# Side-chain replacements in a nanobody designed against an AraC family regulator

A tryptophan near the N terminus is the most distinctive residue of a largely helical site on the target, an AraC family transcriptional regulator from Burkholderiaceae. The binder is a nanobody (VHH), numbered sequentially along its chain.

Target sequence: MPSGWLALAADARLGPSVQAVLQAPEKPWTVESLGDTSAMSRATYARHFRERAGMSVGAFVAQIRMMHACALLQDTQRGQAEIGQAVGYQSEAAFGKAFRAVLGTTPGRWRRAQRES

Starting design: QVQLVETGGGLVQAGGSLRLSCAASGNISSIDVMGWFRQAPGKQRELVAAILMLGNTDYADSVKGRFTISRDNTKGSVYLQMNSLKPEDTAVYYCAANRLGSNLLDFAYWGRGTQVTVSS

Structure prediction before any mutation:
Amino acid sequence: MPSGWLALAADARLGPSVQAVLQAPEKPWTVESLGDTSAMSRATYARHFRERAGMSVGAFVAQIRMMHACALLQDTQRGQAEIGQAVGYQSEAAFGKAFRAVLGTTPGRWRRAQRES
Amino acid sequence: QVQLVETGGGLVQAGGSLRLSCAASGNISSIDVMGWFRQAPGKQRELVAAILMLGNTDYADSVKGRFTISRDNTKGSVYLQMNSLKPEDTAVYYCAANRLGSNLLDFAYWGRGTQVTVSS
């Protein structure tokens, strides 16, 4: 059974919240605020989300933030601290840790690899 | 500003295998989903498989267990390994892609397609 992004996006109840995160990943999303976009209680939203996505809401938001960060690393000359803040992190250290956890490398190394390819 | 070029199509006998490749070029840094669609003569275009930048995959029911999508994020390439091919898999296969912030189900960029023909 696929339990991924396309299943989330196609889900009638979760789809609006998935689109909201995609369009503004930097916002301080919570299970409560995302539940509001889907007309669900906090508990119902968290359970339904995990069942469909196979991951927590927090993990999903982190993945979206890293995808946006990669776009900024490739398309701009902005520094890593600025990019981290733009996608919703309070510090460069927090951004770097999240980036390594999701992408398996550092933002700087990733940026250099894209520009040398 | 994104160009997608498919390769690897051809003629194959039923039960055989093919591997399709799609090379993406241009401004590809914000491409977050890539996939394969197919269109047989007289039929509507249908999703075959999709893969996100971070590796999550999804498949049409008709190809689950036979087709595998994969992606090389470094090169912006996506691949479709097609095994146990059947005559009903005959179609033009299109590579497609979309950017962050777009509707994940409404692909904005398309290749020209590659013909796959599976003979009985």

All structures and outcomes described here are computed predictions, assessed at the interface, and none is measured. Each step modifies the running best, initially the starting design.

## Step 1: D32N

D32N within CDR1 of the binder is predicted to favor binding to the target. The starting design cannot be placed reliably, whereas the variant adopts a pose in which N32 grazes target M67. So light a contact explains little, although removing a negative charge beside a nonpolar methionine may help. D32N is carried forward.

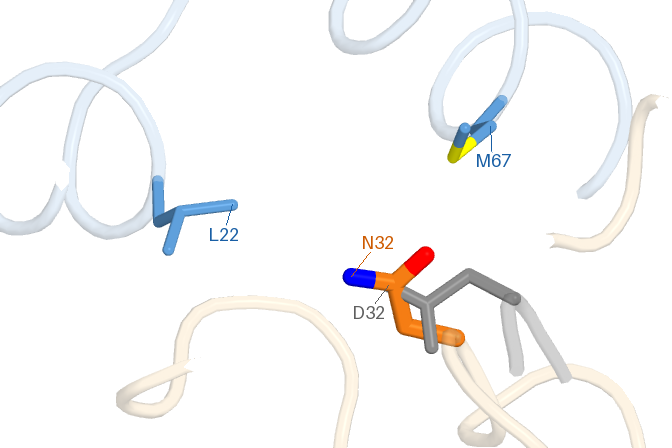
D32N beside target L22 and M67, with the old side chain in gray, the new one in orange and target residues in blue. Here and below, any dashes link polar atoms that lie close in one sampled model; the text counts only contacts that most of the models share.

## Step 2: N56F

Variant N56F is annotated as affinity-lowering in the prediction. Binder N56, in CDR2, rests against target W5, and with phenylalanine there the complex has no dependable pose. Aromatic rings can stack on tryptophan, but this position appears to suit a smaller, polar side chain. N56 stays.

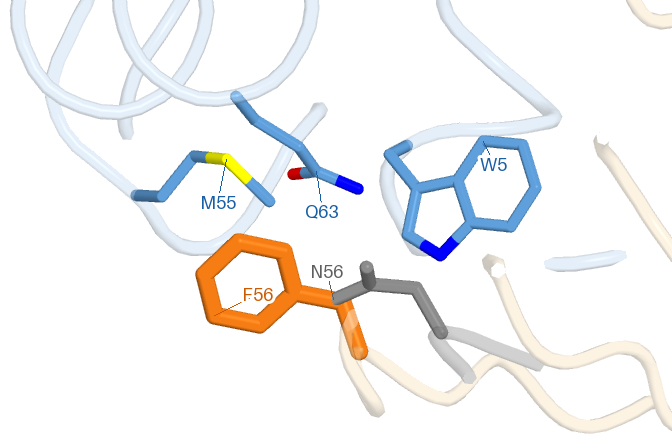
N56F with target W5, M55 and Q63.

## Step 3: L104K and L105G

According to the prediction, the L104K/L105G variant binds the target far worse than the running best. In CDR3, binder L104 contacts target W5, A9 and L22, while binder L105 covers target L6, A9 and A10. The variant cannot be placed reliably. Lysine brings a charge to this nonpolar patch and glycine removes a side chain from it, so either could be responsible. Both leucines stay.

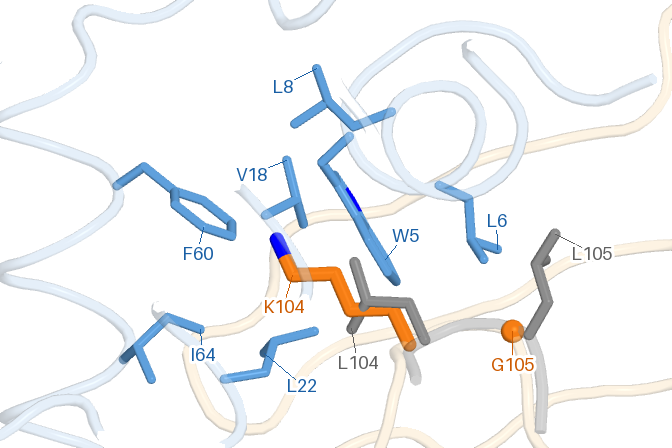
L104K and L105G laid onto the earlier design's pose, near target W5, L6 and L22.

## Step 4: L52N and L54F

L52N and L54F within CDR2 are together predicted to favor binding strongly. Binder N52 keeps the leucine's contacts with target W5 and M67 and adds a hydrogen bond to target Q63. Binder F54 retains packing against target Q63, M67 and L103 and also reaches V102. Elsewhere, binder N32 settles against target M67 and binder D58 gains a hydrogen bond to the backbone of target G4, while binder N103 loses its packing against target Q19.

The ring plausibly fills a hydrophobic patch more completely while the amide supplies a polar partner, but their contributions are not separated. Both replacements are carried forward.

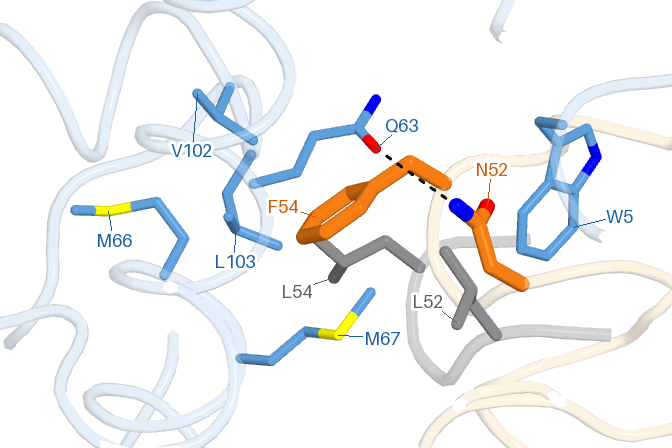
L52N and L54F with target W5, Q63, M67, V102 and L103.

## Step 5: F54W

Variant F54W is predicted to be strongly affinity-lowering. Tryptophan keeps the phenylalanine's target partners and adds M66, yet binder N52 loses both its hydrogen bond to target Q63 and its contact with M67. The larger ring may fit only by displacing the neighboring part of CDR2, so touching more of the target need not improve the interface. F54 stays.

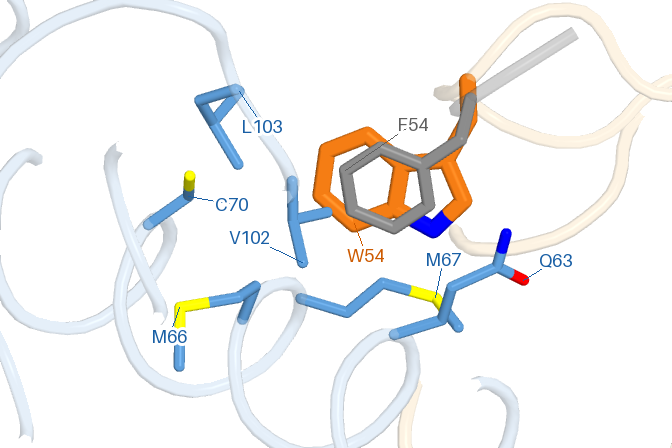
F54W among target Q63, M66, M67, V102 and L103.

## Step 6: F54A and S102D

The F54A/S102D variant is modelled as binding worse than the running best. Alanine reaches only target Q63, giving up M67, V102 and L103. In CDR3, binder D102 skims target Q19 and L22 just as serine does. Binder N32 and M53 lose contact with target M67 and C70, respectively, and binder N52 loses its bond to target Q63, although binder L104 gains target A9. The missing ring is the likelier cause, but the added charge may contribute. Neither replacement is kept.

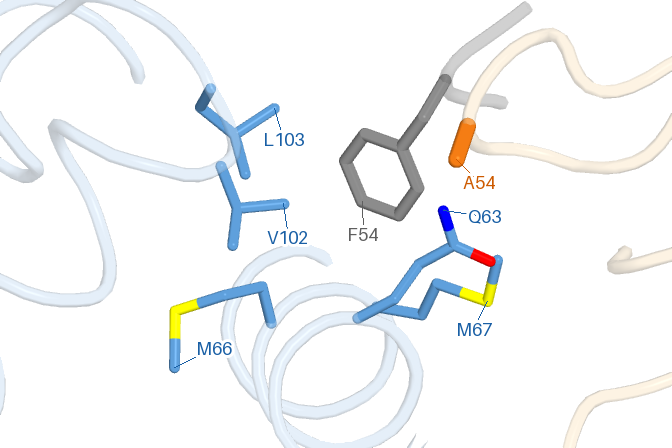
F54A with target Q63, M67, V102 and L103.

## Step 7: F54S and D58L

F54S and D58L within CDR2 strongly disfavor binding in the prediction. Binder D58 lies against target P2, G4, W5 and L6 and hydrogen-bonds to the backbone of G4, W5 and L6. A leucine side chain cannot form such bonds, and serine cannot reproduce the hydrophobic packing of binder F54. The variant has no reliable pose, possibly because both regions are disturbed at once, and it is set aside.

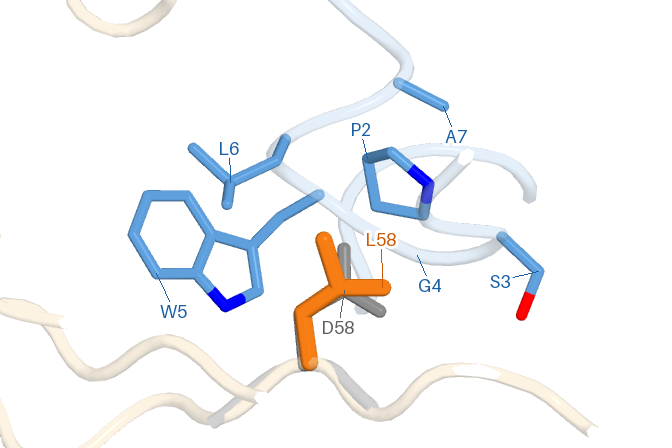
D58L laid onto the earlier design's pose, beside target P2 through A7.

## Step 8: N56Y

Variant N56Y is computed to be affinity-lowering. In the running best, binder N56 contacts target W5 and M55 and hydrogen-bonds to Q63. Tyrosine preserves these interactions, adds packing against target Q63 and bonds to target W5 through its own backbone. The contacts do not explain the decline, although it agrees with N56F in suggesting that aromatic bulk is unwelcome here. N56 stays.

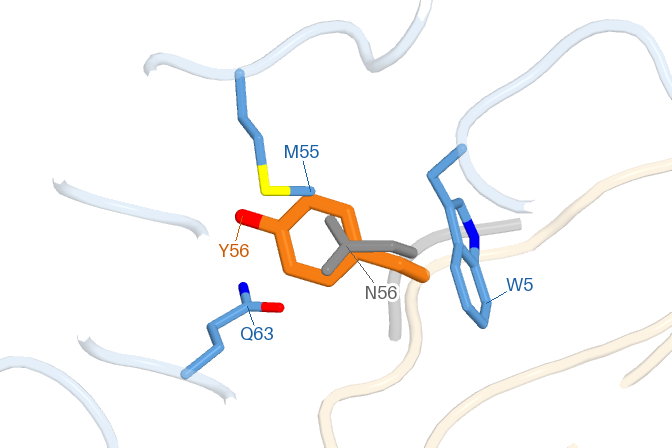
N56Y with target W5, M55 and Q63.

## Step 9: T57A and G101R

According to the prediction, the T57A/G101R variant binds the target about as well as the running best. In CDR2, binder residue 57 loses its backbone hydrogen bond to target W5 and now only brushes it. In CDR3, binder R101 keeps the glycine's backbone bond to target Q19, adds a bond to the backbone of target Q23 and leans on H68. The bond from binder N52 to target Q63 disappears. Gains and losses may cancel, and neither replacement is kept.

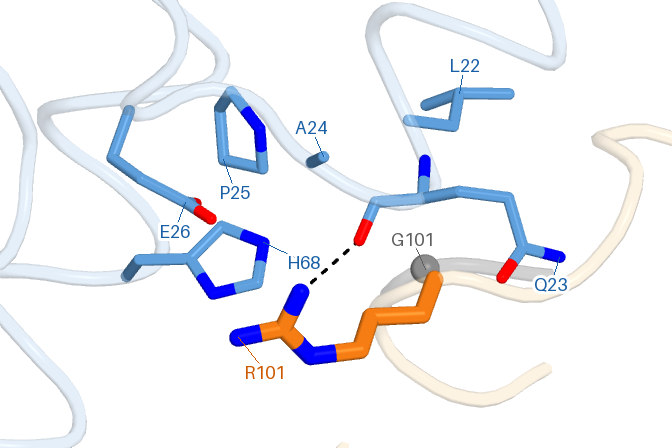
G101R near target L22, Q23 and H68.

## Step 10: L100W and S102F

L100W and S102F within CDR3 are predicted to disfavor binding strongly. Binder L100 sits against target M67 and H68, while binder S102 makes only marginal contact with target Q19 and L22. With both enlarged to aromatic residues, no convincing pose emerges. Crowding against the target helices is a reasonable inference, though it cannot be assigned to either replacement. The running best is unchanged.

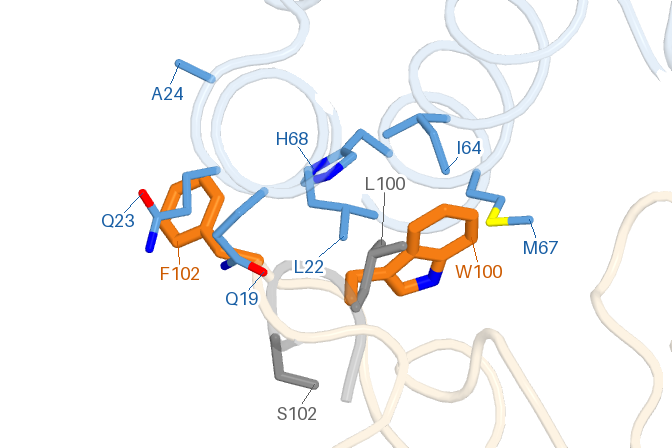
L100W and S102F laid onto the earlier design's pose, near target Q19, L22, M67 and H68.

## Step 11: N103L and L104T

Variant N103L/L104T is annotated as affinity-lowering in the prediction. Binder residue 103 exchanges a backbone hydrogen bond to target Q19 for packing against L22. Binder T104 gives up the leucine's contacts with target W5 and L22 and merely grazes L6.

The changes extend beyond these CDR3 positions. Binder L100 gains target C70 and A71, binder S29 trades its bond to target D75 for contact with Q114, and binder N52 loses target Q63 and M67. As in step 3, reduced hydrophobic packing at binder position 104 may be involved. Neither replacement is kept.

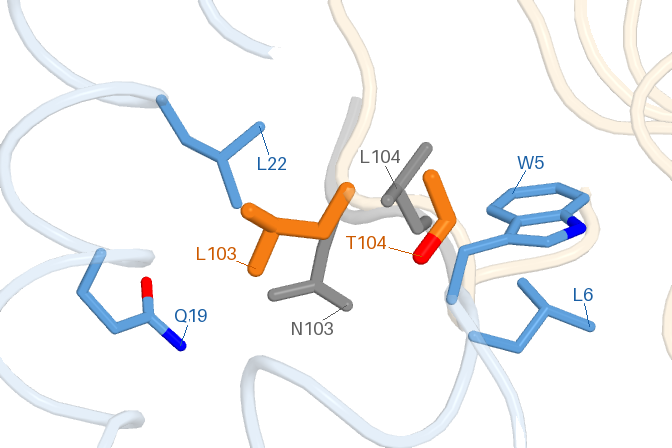
N103L and L104T with target W5, L6, Q19 and L22, the old binder laid onto the new pose.

## Step 12: N32L and D58G

The N32L/D58G variant is expected to bind far worse than the running best. Binder L32 contacts target M67 as asparagine does, but binder G58 loses the aspartate's hydrogen bonds and only brushes target L6. Also lost are the bonds from binder S29 to target D75 and from the binder T57 backbone to target W5, and the contact of binder framework residue L47 with target P2. Both CDR1 and CDR2 appear disturbed, and the variant is set aside.

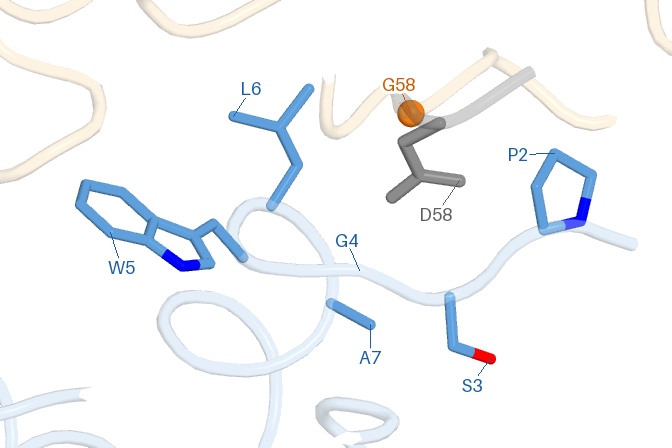
D58G beside target P2 through A7.

## Step 13: V33I and D58G

V33I in CDR1 and D58G in CDR2 strongly disfavor binding in the prediction. Binder V33 contacts target W5 and L6, whereas the larger isoleucine contacts only W5. Binder G58 again lacks the aspartate's bonds and skims target S3 and L6. Binder N52 and T57 lose their hydrogen bonds and binder L105 leaves target L6, although binder L104 gains target A9. Looser packing around target L6 may compound the loss of polar contacts. Neither replacement is kept.

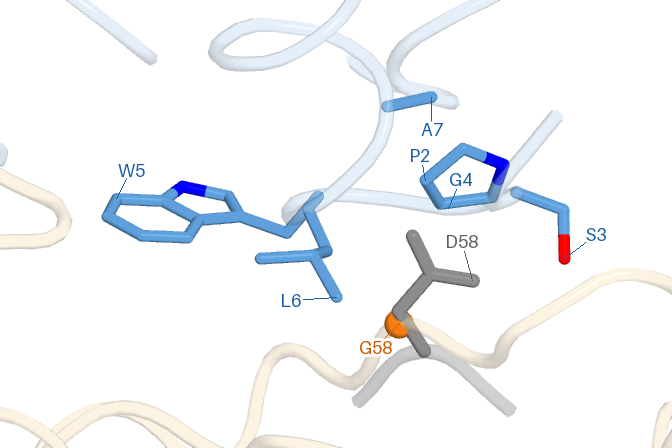
D58G with target S3, G4, W5 and L6.

## Step 14: D58G and N103S

Variant D58G/N103S is predicted to be affinity-lowering. Binder S103 hydrogen-bonds to target Q19, replacing a bond made by the asparagine's backbone. Binder G58 has only faint contact with target S3 and L6, and binder N52 and T57 again lose their bonds. Here, however, the backbone of binder Y59 hydrogen-bonds to target S3 and binder L104 gains target A9, which may partly compensate. The running best is unchanged.

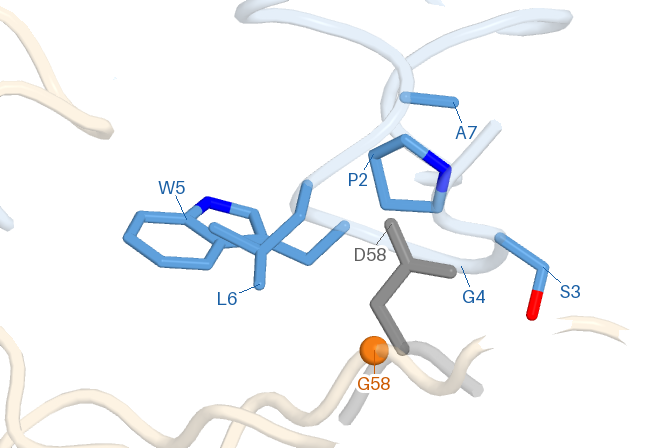
D58G alongside target P2, S3, G4, W5 and L6.

## Step 15: F54I

According to the prediction, the F54I variant binds the target worse than the running best. Isoleucine retains target Q63, M67 and L103 but falls short of V102. Binder N32 loses target M67 and binder N52 loses its bond to target Q63, while binder T74 picks up target Q114 and S117. Taken with F54W, this suggests that hydrophobicity alone is insufficient and that the patch suits the size and flat shape of a phenyl ring. F54 stays.

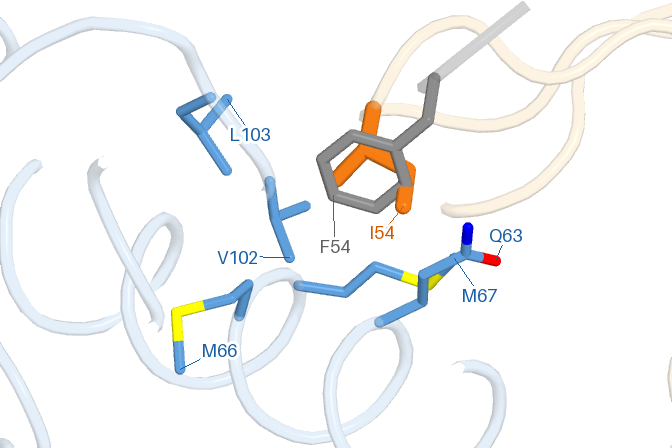
F54I with target Q63, M67, V102 and L103.

## Step 16: D58G

D58G alone within CDR2 is predicted to disfavor binding. Glycine gives up the aspartate's packing and bonds to the target backbone, leaving a glancing contact with target S3. Binder Y59 bonds to target S3 through its backbone, while binder N52 and T57 lose their bonds. Glycine is therefore costly in itself, and the larger declines in steps 12 and 13 suggest that N32L and V33I each add a penalty alongside it. The replacement is not kept.

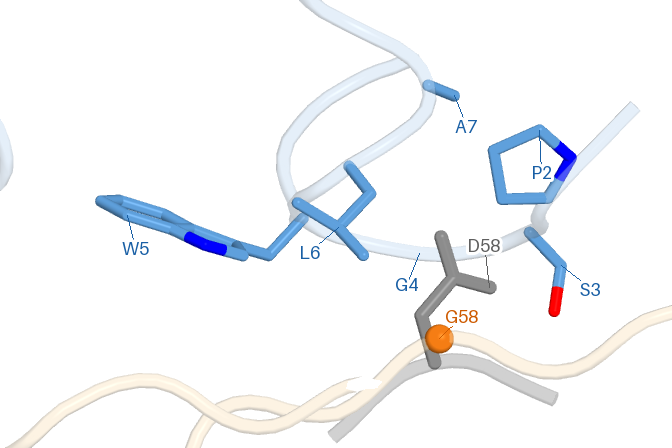
D58G next to target residues P2 through A7.

## Step 17: D58S and L100I

Variant D58S/L100I is annotated as affinity-enhancing in the prediction. In place of the aspartate's bonds to target G4, W5 and L6, binder S58 hydrogen-bonds to the backbone of target S3 and keeps contact with L6. Binder I100 meets target M67 and H68 as leucine does. The binder Y59 backbone bonds to target S3 and binder L104 gains target L6, while binder N52 loses target Q63 and M67 and binder T57 loses its bond to target W5.

Serine may permit the backbone pairing seen with glycine while still offering a hydrogen bond of its own, although a contribution from isoleucine cannot be excluded. Both replacements are carried forward.

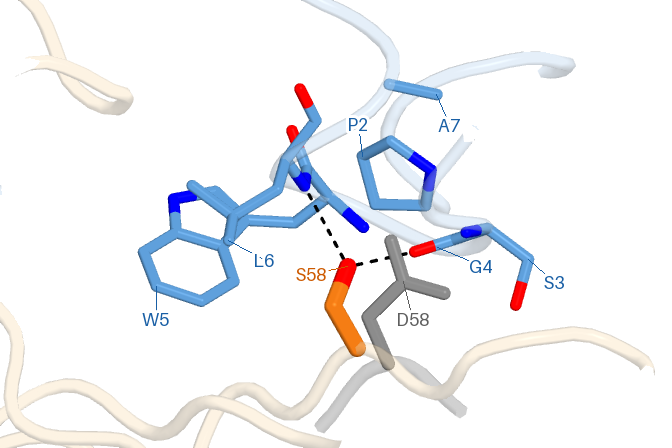
D58S with target P2, S3, G4, W5 and L6.

## Step 18: G101T

The G101T variant is modelled as binding far worse than the running best. Binder G101 lightly touches target Q19, L22, Q23 and H68, whereas threonine makes no consistent contact, and binder L104 loses target L6. Size alone is an unlikely cause, since arginine is tolerated in the step 9 variant. The β-branched threonine may instead restrict the conformation of CDR3. G101 stays.

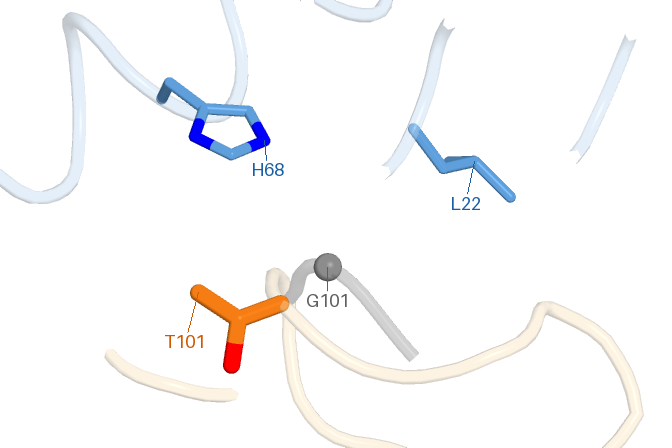
G101T near target L22 and H68.

## The design with D32N, L52N, L54F, D58S and L100I

The overall best is the step 17 design. It has a confidently modelled interface and is predicted to bind far better than the starting design.

Final sequence: QVQLVETGGGLVQAGGSLRLSCAASGNISSINVMGWFRQAPGKQRELVAAINMFGNTSYADSVKGRFTISRDNTKGSVYLQMNSLKPEDTAVYYCAANRIGSNLLDFAYWGRGTQVTVSS

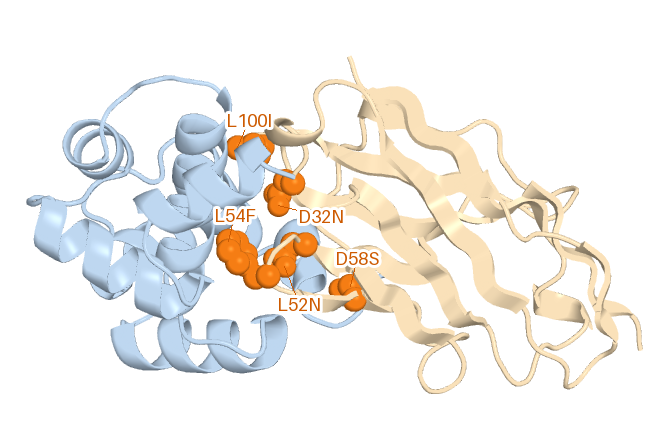
The whole final complex, with the target in pale blue, the binder in pale orange and side chains that differ from the start as orange spheres.

The predictions favor a binder that covers two hydrophobic regions with closely fitted side chains. Around target W5, L6, A9, A10 and L22, they favor leucines at binder positions 104 and 105, supported by valine at 33 and asparagine at 52. Around target M67, they favor phenylalanine at binder position 54, reaching target V102 and L103, together with binder M53, a neutral asparagine at 32 and an aliphatic residue at 100.

Small polar residues complete the modelled interface. Binder S29 bonds to target D75, binder N56 to target Q63, binder N103 to target Q19, and binder S58 and the Y59 backbone to target S3.

Single replacements in the binder argue against aspartate at 32, tryptophan or isoleucine at 54, phenylalanine or tyrosine at 56, glycine at 58 and threonine at 101. With less certainty, because the evidence comes from paired replacements, the predictions also disfavor leucine at 32, isoleucine at 33, very small residues at 54, aromatic bulk at 100 and 102, and removal of the leucines at 104 and 105.